# Tuning a minibinder against nucleoside-diphosphate kinase

The target was nucleoside-diphosphate kinase, the enzyme that transfers phosphate from nucleoside triphosphates to diphosphates. The site brought together strand residues near its N-terminus and the helices and loops toward its C-terminus, mixing hydrophobic patches with charged side chains.

Target sequence: MALQQTLVLIKPDGVARGLTGEITKRFERIGLKIVALKLVRVNMDHAKQHYTEDITERHGEKVRDNLLNFITEGPVVAMILEGVDAIANVRKIVGSTESKSASPGTIRGDFSHVSYSHADEKEIPVKNVIHASADETDAKNETALWFSIDEICDYKRTDECHVF

Starting minibinder, 88 residues: GARHRRELRRAEIYFDIYVEPYLEALDRGEDPAEAGEPPVKELDPETVELAERFREAMRDGDEDRQREIFDALRDAVREDQRAARRRQ

Predicted starting complex, target first:
């Protein structure tokens, strides 16, 4: 188990619904440390660096186009969270990508009820509130994409000896 | 102790995210500004020297050298990035 950093995006639906405070609290209360945080509107070129052509390869161009259009519809809250095994722990808090499969108590389980089958049927993106980096490679690339080194803050939480 | 190990791990994370891609392009004989989209596209020669020394310290497991170098490396990278933005 190692100290990690991972990227979280509260997507435009989460921001528009006013969920930023509740979501952020869920990460901090288990001891994860915020080391970067901003509200930002991104253009299509930036979005394409996040949702790369790899998604076209794996899921088709329509899926990628839907994701691109969704992430650019409004501002997102981007943050970097630091903690022991942070990538896995953040993903556990976030819950399954398909909200109907996500457990109560997870962000997706508590705040969204839509499913992949519903989204595919309507030919719309899955609006599931939040993105979290899938693995260490994604966390590294996404941190660099969303934050410059100047935007990363070094500070101590007073409870680090209890939670790290 | 544990605090120092966490600080070293943070330094490795910063290096892996922001610095290593630049050095990897140089290792391949490429111009980092043209090699894909590295997070940092311009580093002064003195900053590259610090980065190579930090990479060597990591490879050697030399934690004391890593700590000695990292603050200067981070500050140099930040300054190079700010200077590059001002030229644009």

Helix 1 of the binder laid Ile13, Tyr14, Ile17 and Tyr18 against the kinase, while its Arg6, Arg9 and Arg10 paired with acidic side chains. Helix 3 covered target Ile149 and Asp150.

Nothing here was measured; the structures and the binding outcomes are all computational predictions. Each step applied a set of swaps to the parent sequence, meaning the best binder up to that point.

## 1. R6E+R10H+E20D

Binder Arg6 formed a salt bridge with target Glu160 and rested on Phe164. Binder Arg10 bridged to target Glu82 and Glu160, close to the positive Lys33, while binder Glu20 had no steady partner. In terms of predicted binding, the set was neither a gain nor a loss, and the parent sequence stayed.

The binder shifted its pose. Its Glu6 sat near target Glu160 but paired with Lys156, and its His10 hydrogen-bonded to target Glu82. The new polar contacts may have roughly repaid the old ones.

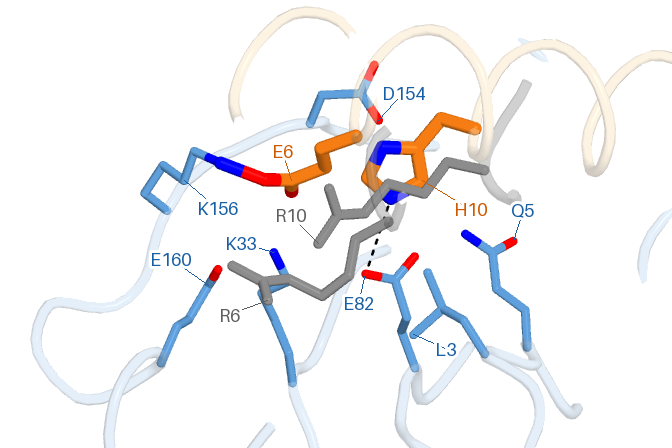
R10H and R6E, with old side chains gray, new ones orange and target residues, including Glu82, Lys156 and Glu160, blue. In every panel, a dashed line is a polar contact in that particular model; the description keeps to bonds found in a majority of the models.

## 2. R10Y+V77I

Binder Arg10 held target Glu82 and Glu160, and binder Val77 lay against target Ile149. With these swaps built in, the target was predicted to find the binder a far looser partner, and they were dropped.

The variant could not be placed reliably. Tyrosine removed a positive charge beside acidic residues, a plausible cause, although the extra bulk of isoleucine may have contributed.

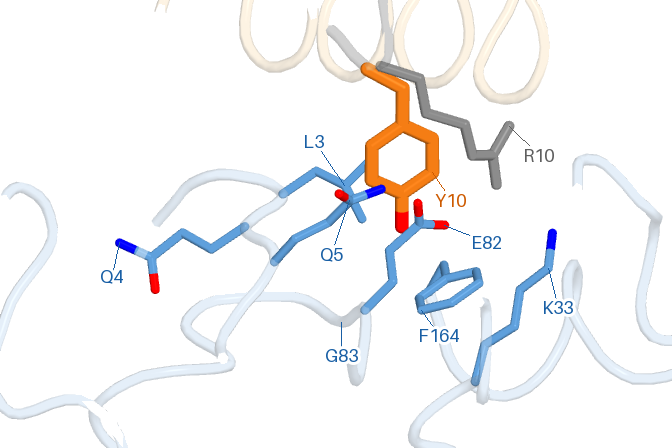
R10Y, laid onto the earlier design's pose, near target Gln5, Lys33, Glu82 and Phe164.

## 3. R10P+R82M

This step replaced the same binder Arg10, along with binder Arg82, which formed a salt bridge with target Asp150. The substitutions greatly reduced predicted affinity and were not kept.

Again no dependable pose emerged. Neither new residue can form a salt bridge, and proline, lacking a backbone amide hydrogen, probably disturbed helix 1 as well.

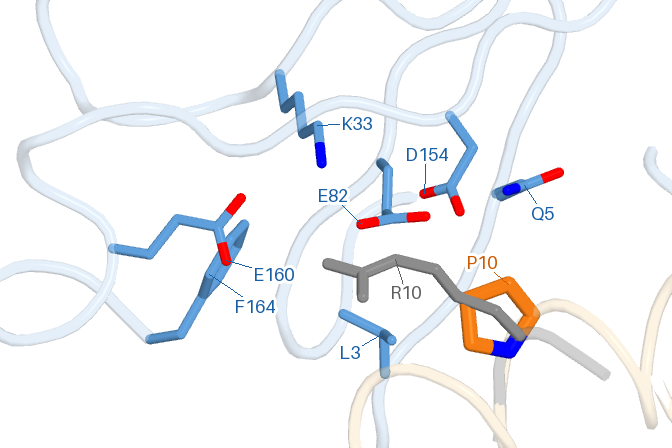
R10P, laid onto the earlier design's pose, near target Lys33, Glu82 and Glu160.

## 4. I13F+Y14W

Binder Ile13 nestled against target Gln4 and Gln5, and binder Tyr14 against target Ile152. When it came to this pair, modelled binding got worse, so the parent sequence stood.

Phe13 kept the old contacts and added target Leu3, but Trp14 found no steady partner. On helix 3, Arg78 lost its hydrogen bonds to the target backbone and Arg82 its salt bridge. The larger rings may have been hard to seat on this surface.

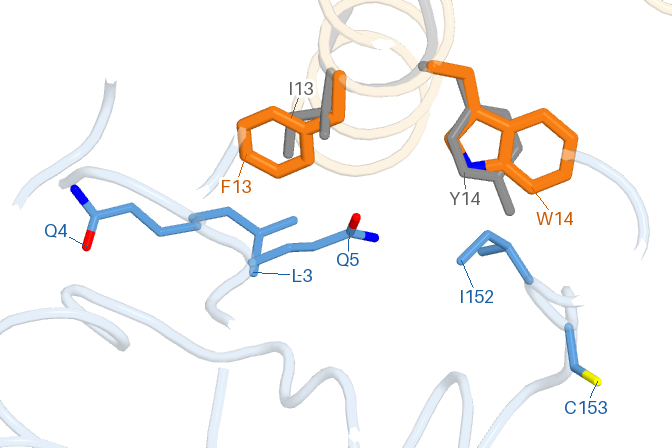
I13F and Y14W beside target Leu3, Gln4, Gln5 and Ile152.

## 5. R9E+E12M+I17R

Binder Arg9 lay along target Leu3, hydrogen-bonded to its backbone and bridged to Glu136. Binder Glu12 made no lasting contact, while Ile17 sat against target Lys140, Thr143 and Ala144. The computed effect on binding was strongly detrimental, and the set was discarded.

There was no trustworthy pose to inspect, but charge repulsion is a reasonable guess. In the old arrangement, binder Glu9 would face target Glu136, and binder Arg17 would crowd target Lys140.

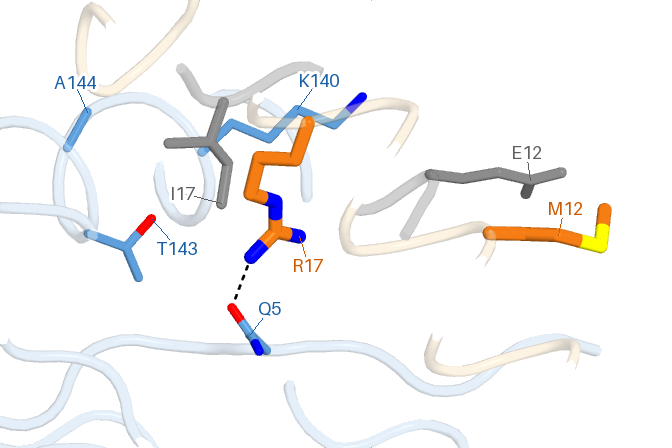
I17R and E12M with target Gln5, Lys140, Thr143 and Ala144.

## 6. I17V+E37K+E42G

Binder Ile17 occupied the patch formed by target Lys140, Thr143 and Ala144. In the binder's loop, Glu37 only grazed target Gln49, and Glu42 had no steady partner. The binder bearing these swaps was predicted to engage the target more tightly, and it became the parent sequence.

Val17 covered the same patch with one carbon fewer, and neither Lys37 nor Gly42 settled on the target. Binder Tyr18 gained target Ile152, though Arg78 lost its hydrogen bond to target Ile149 and Arg82 its salt bridge. Valine may have fitted better, or a less negative loop may have suited the target's acidic groups; the contacts did not settle which.

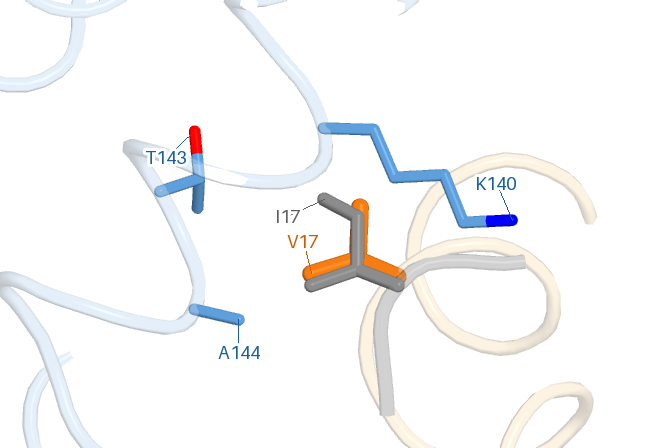
I17V against target Lys140, Thr143 and Ala144.

## 7. R6Q+R9N+P21L

Binder Arg6 engaged target Glu160 and Phe164, Arg9 held the backbone of target Leu3, and Pro21 brushed target Lys140. In terms of predicted binding, this was a long way backward from the parent sequence, which was retained.

Gln6 made only glancing contacts, Leu21 skimmed target Asn141, and Asn9 touched target Leu3 without the hydrogen bond. Binder Arg10 also lost its bridge to target Glu160. Since Arg6 had been replaced without net cost in step 1, the shorter side chain at position 9 is a natural suspect, though it was not tested alone.

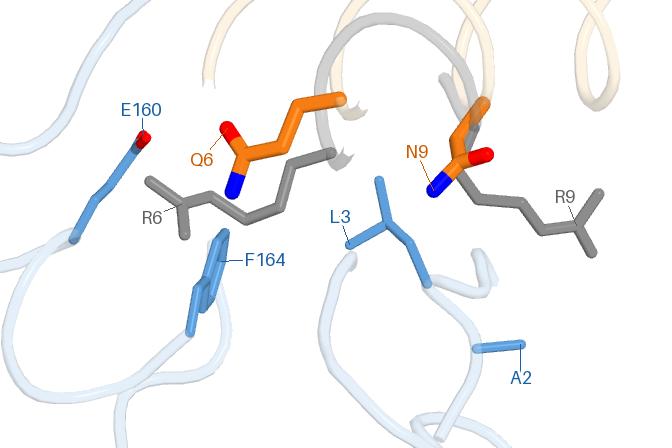
R6Q and R9N near target Ala2, Leu3, Glu160 and Phe164.

## 8. R78S+Q81G

Binder Arg78 now made only light contact with target Asp150 and Ile152, as did binder Gln81 with target Ile149. With this pair engineered in, the target was expected to find the binder a much looser partner, and neither swap was carried forward.

Ser78 hydrogen-bonded to target Asp150, but Gly81 had no lasting contact, and binder Arg85 lost its bridge to that aspartate. These changes seem small for so large a drop. Glycine, a poor helix former, may have loosened the end of helix 3.

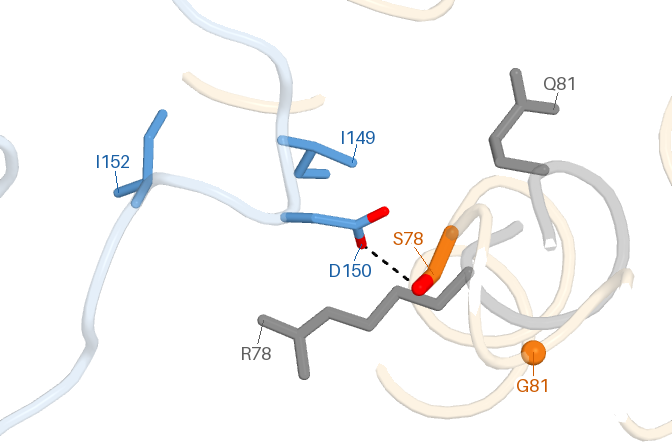
R78S and Q81G beside target Ile149, Asp150 and Ile152.

## 9. R9K+D16L

Binder Arg9 lay on target Leu3 and bonded to its backbone, while binder Asp16 just reached target Lys140. The substitutions reduced predicted affinity and were set aside.

Lys9 kept the charge and the packing but not the hydrogen bond, which suggests that arginine's guanidinium group offered more than charge. Leu16 still only brushed target Lys140, and binder Glu20 lost a salt bridge to that lysine, another possible cost.

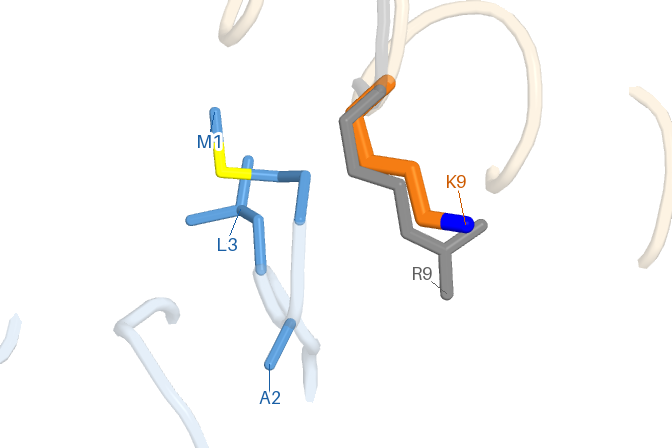
R9K next to target Met1, Ala2 and Leu3.

## 10. I13R+E34K

Binder Ile13 rested on target Gln4 and Gln5, whereas Glu34, in the binder's loop, had no regular contact. As for these swaps, computed binding got far worse, leaving the parent sequence in place.

The variant had no credible pose. A long, charged arginine was probably ill-suited to the spot that isoleucine had filled, but the loop swap cannot be cleared.

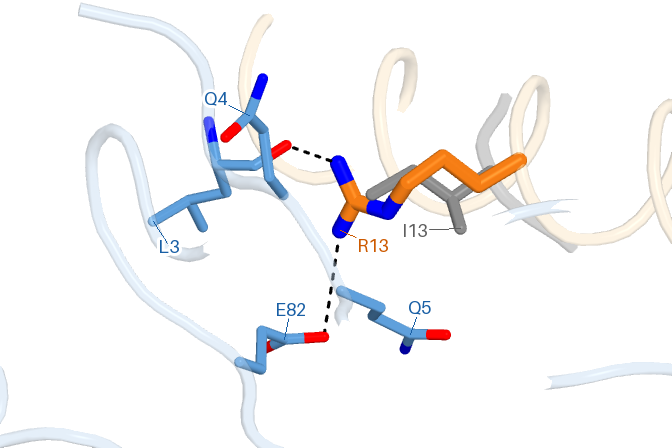
I13R with target Leu3, Gln4, Gln5 and Glu82.

## 11. Y14Q+D44S

In the parent sequence, binder Tyr14 now leaned on target Ile149, and binder Asp44 had no steady partner. The predicted effect on binding was favorable, and both swaps were carried forward.

Gln14 still touched target Ile149, while Ser44 stayed unengaged. Binder Tyr18 traded target Ile152 for packing against Phe147 and a hydrogen bond to the Ser148 backbone. The backbone of binder Lys37 bonded to target Asn141, although Pro39 left target Ala144. A slimmer residue at position 14 may have let its neighbors settle, consistent with the poorer result for the tryptophan variant.

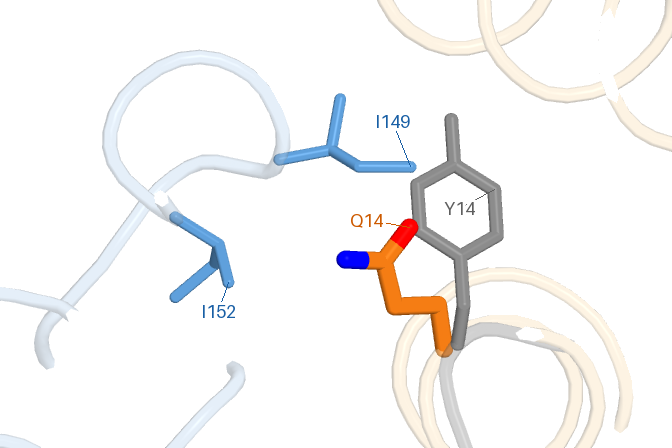
Y14Q beside target Ile149 and Ile152.

## 12. R3Q+V17L

Binder Arg3 sat near the like charge of target Lys156, and Val17 covered target Lys140, Thr143 and Ala144. The binder bearing this pair was modelled to engage the target far less tightly than the parent sequence, and it was dropped.

Gln3 removed the repulsion and only grazed the target. Leu17 lost target Ala144, and binder Tyr18 lost its bond to target Ser148. Together with the valine and arginine variants, this suggests that the patch preferred a compact, beta-branched side chain.

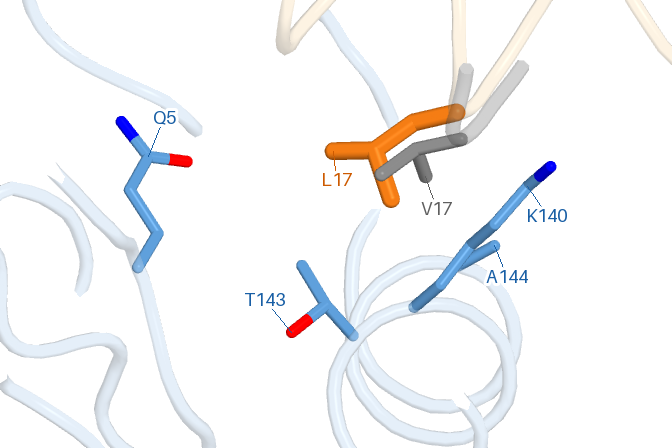
V17L near target Gln5, Lys140, Thr143 and Ala144.

## 13. R74K+R78N+R82F

On helix 3, Arg74 lay against target Ile149 and Arg78 against target Asp150, with which Arg82 again formed a salt bridge. In terms of computed binding, the set was a move backward, and the parent sequence held.

Lys74 and Asn78 preserved the packing, and Lys74 added a hydrogen bond to the backbone of target Ile152. Phe82, however, found no partner, and binder Gln81 let go of target Ser148 and Ile149. Those combined losses probably outweighed the new bond.

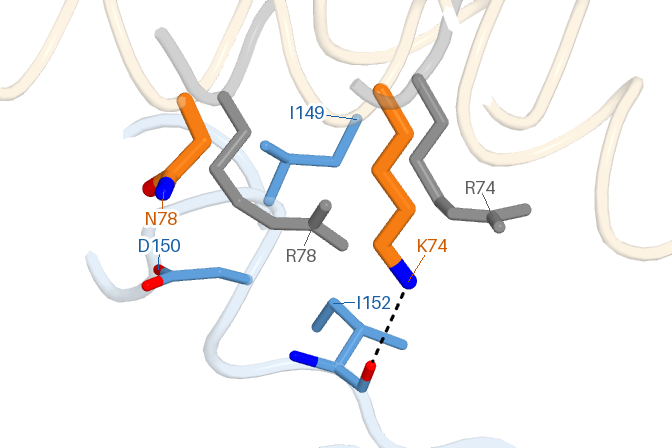
R74K and R78N with target Ile149, Asp150 and Ile152.

## 14. Q14L+R78A

Binder Gln14 touched target Ile149, and binder Arg78 rested on target Asp150. With these swaps in place, the target was predicted to find the binder a tighter partner, making this the new parent sequence.

Leu14 met target Ile152, and Ala78 still reached target Asp150. Binder Tyr18 gave up its bond to target Ser148, and Gln81 its packing against target Ile149. Leucine plausibly supplied a hydrophobic match without aromatic bulk, while alanine favors a helix more than the serine and asparagine tried earlier. Either swap could account for the gain.

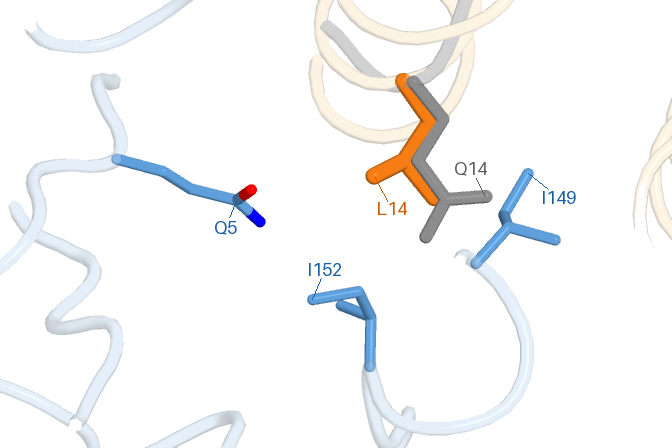
Q14L among target Gln5, Ile149 and Ile152.

## 15. V40W+V77L

Val40 in the binder's loop skimmed target Ala144, and binder Val77 sat on target Ile149. The substitutions lowered modelled affinity and were not adopted.

Trp40 lay against target Ala144 and Ser148 and hydrogen-bonded to the Ala144 backbone, while Leu77 kept target Ile149. The contacts did not explain the loss, though both variants that enlarged binder Val77 had fared poorly.

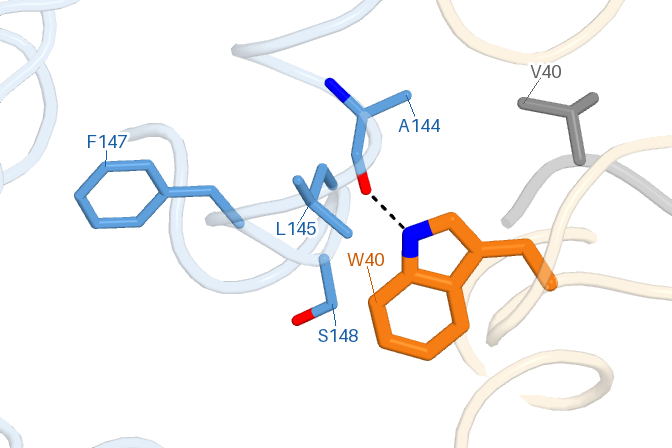
V40W, with the old binder laid onto the new pose, near target Ala144, Leu145, Phe147 and Ser148.

## 16. D60N+A76S

Neither Asp60 on the binder's helix 2 nor Ala76 on its helix 3 had a steady contact with the target. The predicted effect on binding was neutral, and the parent sequence was kept.

Asn60 and Ser76 were equally unengaged, which probably explains why these mild swaps mattered so little.

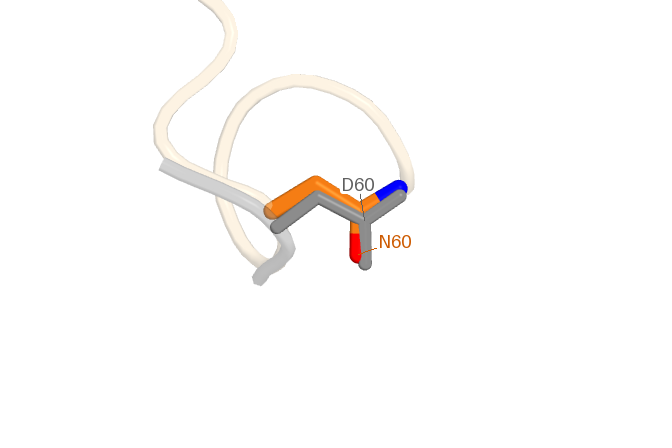
D60N, with no target residue close enough to be drawn.

## The resulting design and what the target wants

The best design came from step 14 and was predicted to bind far better than the start. It carried Y14L+I17V+E37K+E42G+D44S+R78A, and its interface was modelled with confidence.

Final sequence: GARHRRELRRAEILFDVYVEPYLEALDRGEDPAEAGKPPVKGLSPETVELAERFREAMRDGDEDRQREIFDALRDAVAEDQRAARRRQ

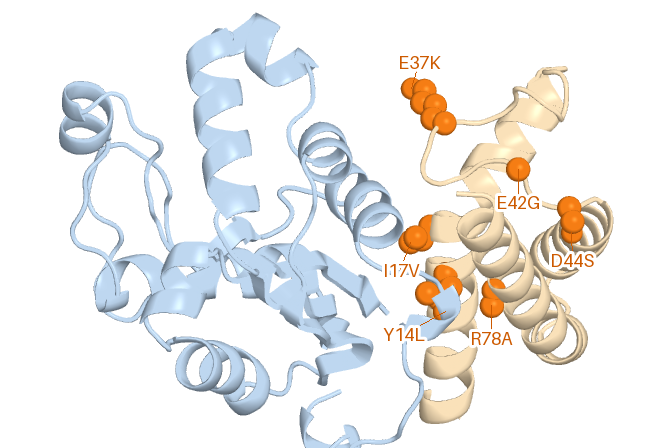
The whole final complex, with the target pale blue, the binder pale orange and side chains that differ from the start as orange spheres.

Because swaps always came in groups, preferences at single positions remain inferences. The predictions favored a hydrophobic face of modest bulk on helix 1: isoleucine at 13 against target Gln4 and Gln5, leucine at 14 against target Ile152, and valine at 17 against target Lys140, Thr143 and Ala144. Binder Tyr18, never varied, lay across target Phe147 to Ile149 and hydrogen-bonded to the backbone there.

Around that face, they favored long polar side chains, with binder Arg9 on the backbone of target Leu3, Arg10 paired with target Glu82, Arg6 with target Glu160 and Glu20 with target Lys140. Positions 6 and 10 tolerated change when new polar contacts formed. On helix 3, the favored arrangement gathered Arg74, Val77 and Gln81 around target Ile149, with a small Ala78 and a positive Arg82 at target Asp150.

The predictions disfavored variants that replaced binder Arg9, enlarged positions 13, 14, 17 or 77, put arginine into the hydrophobic face, or placed proline or glycine in a contacting helix. Extra contacts from a bigger side chain were no guarantee of tighter predicted binding.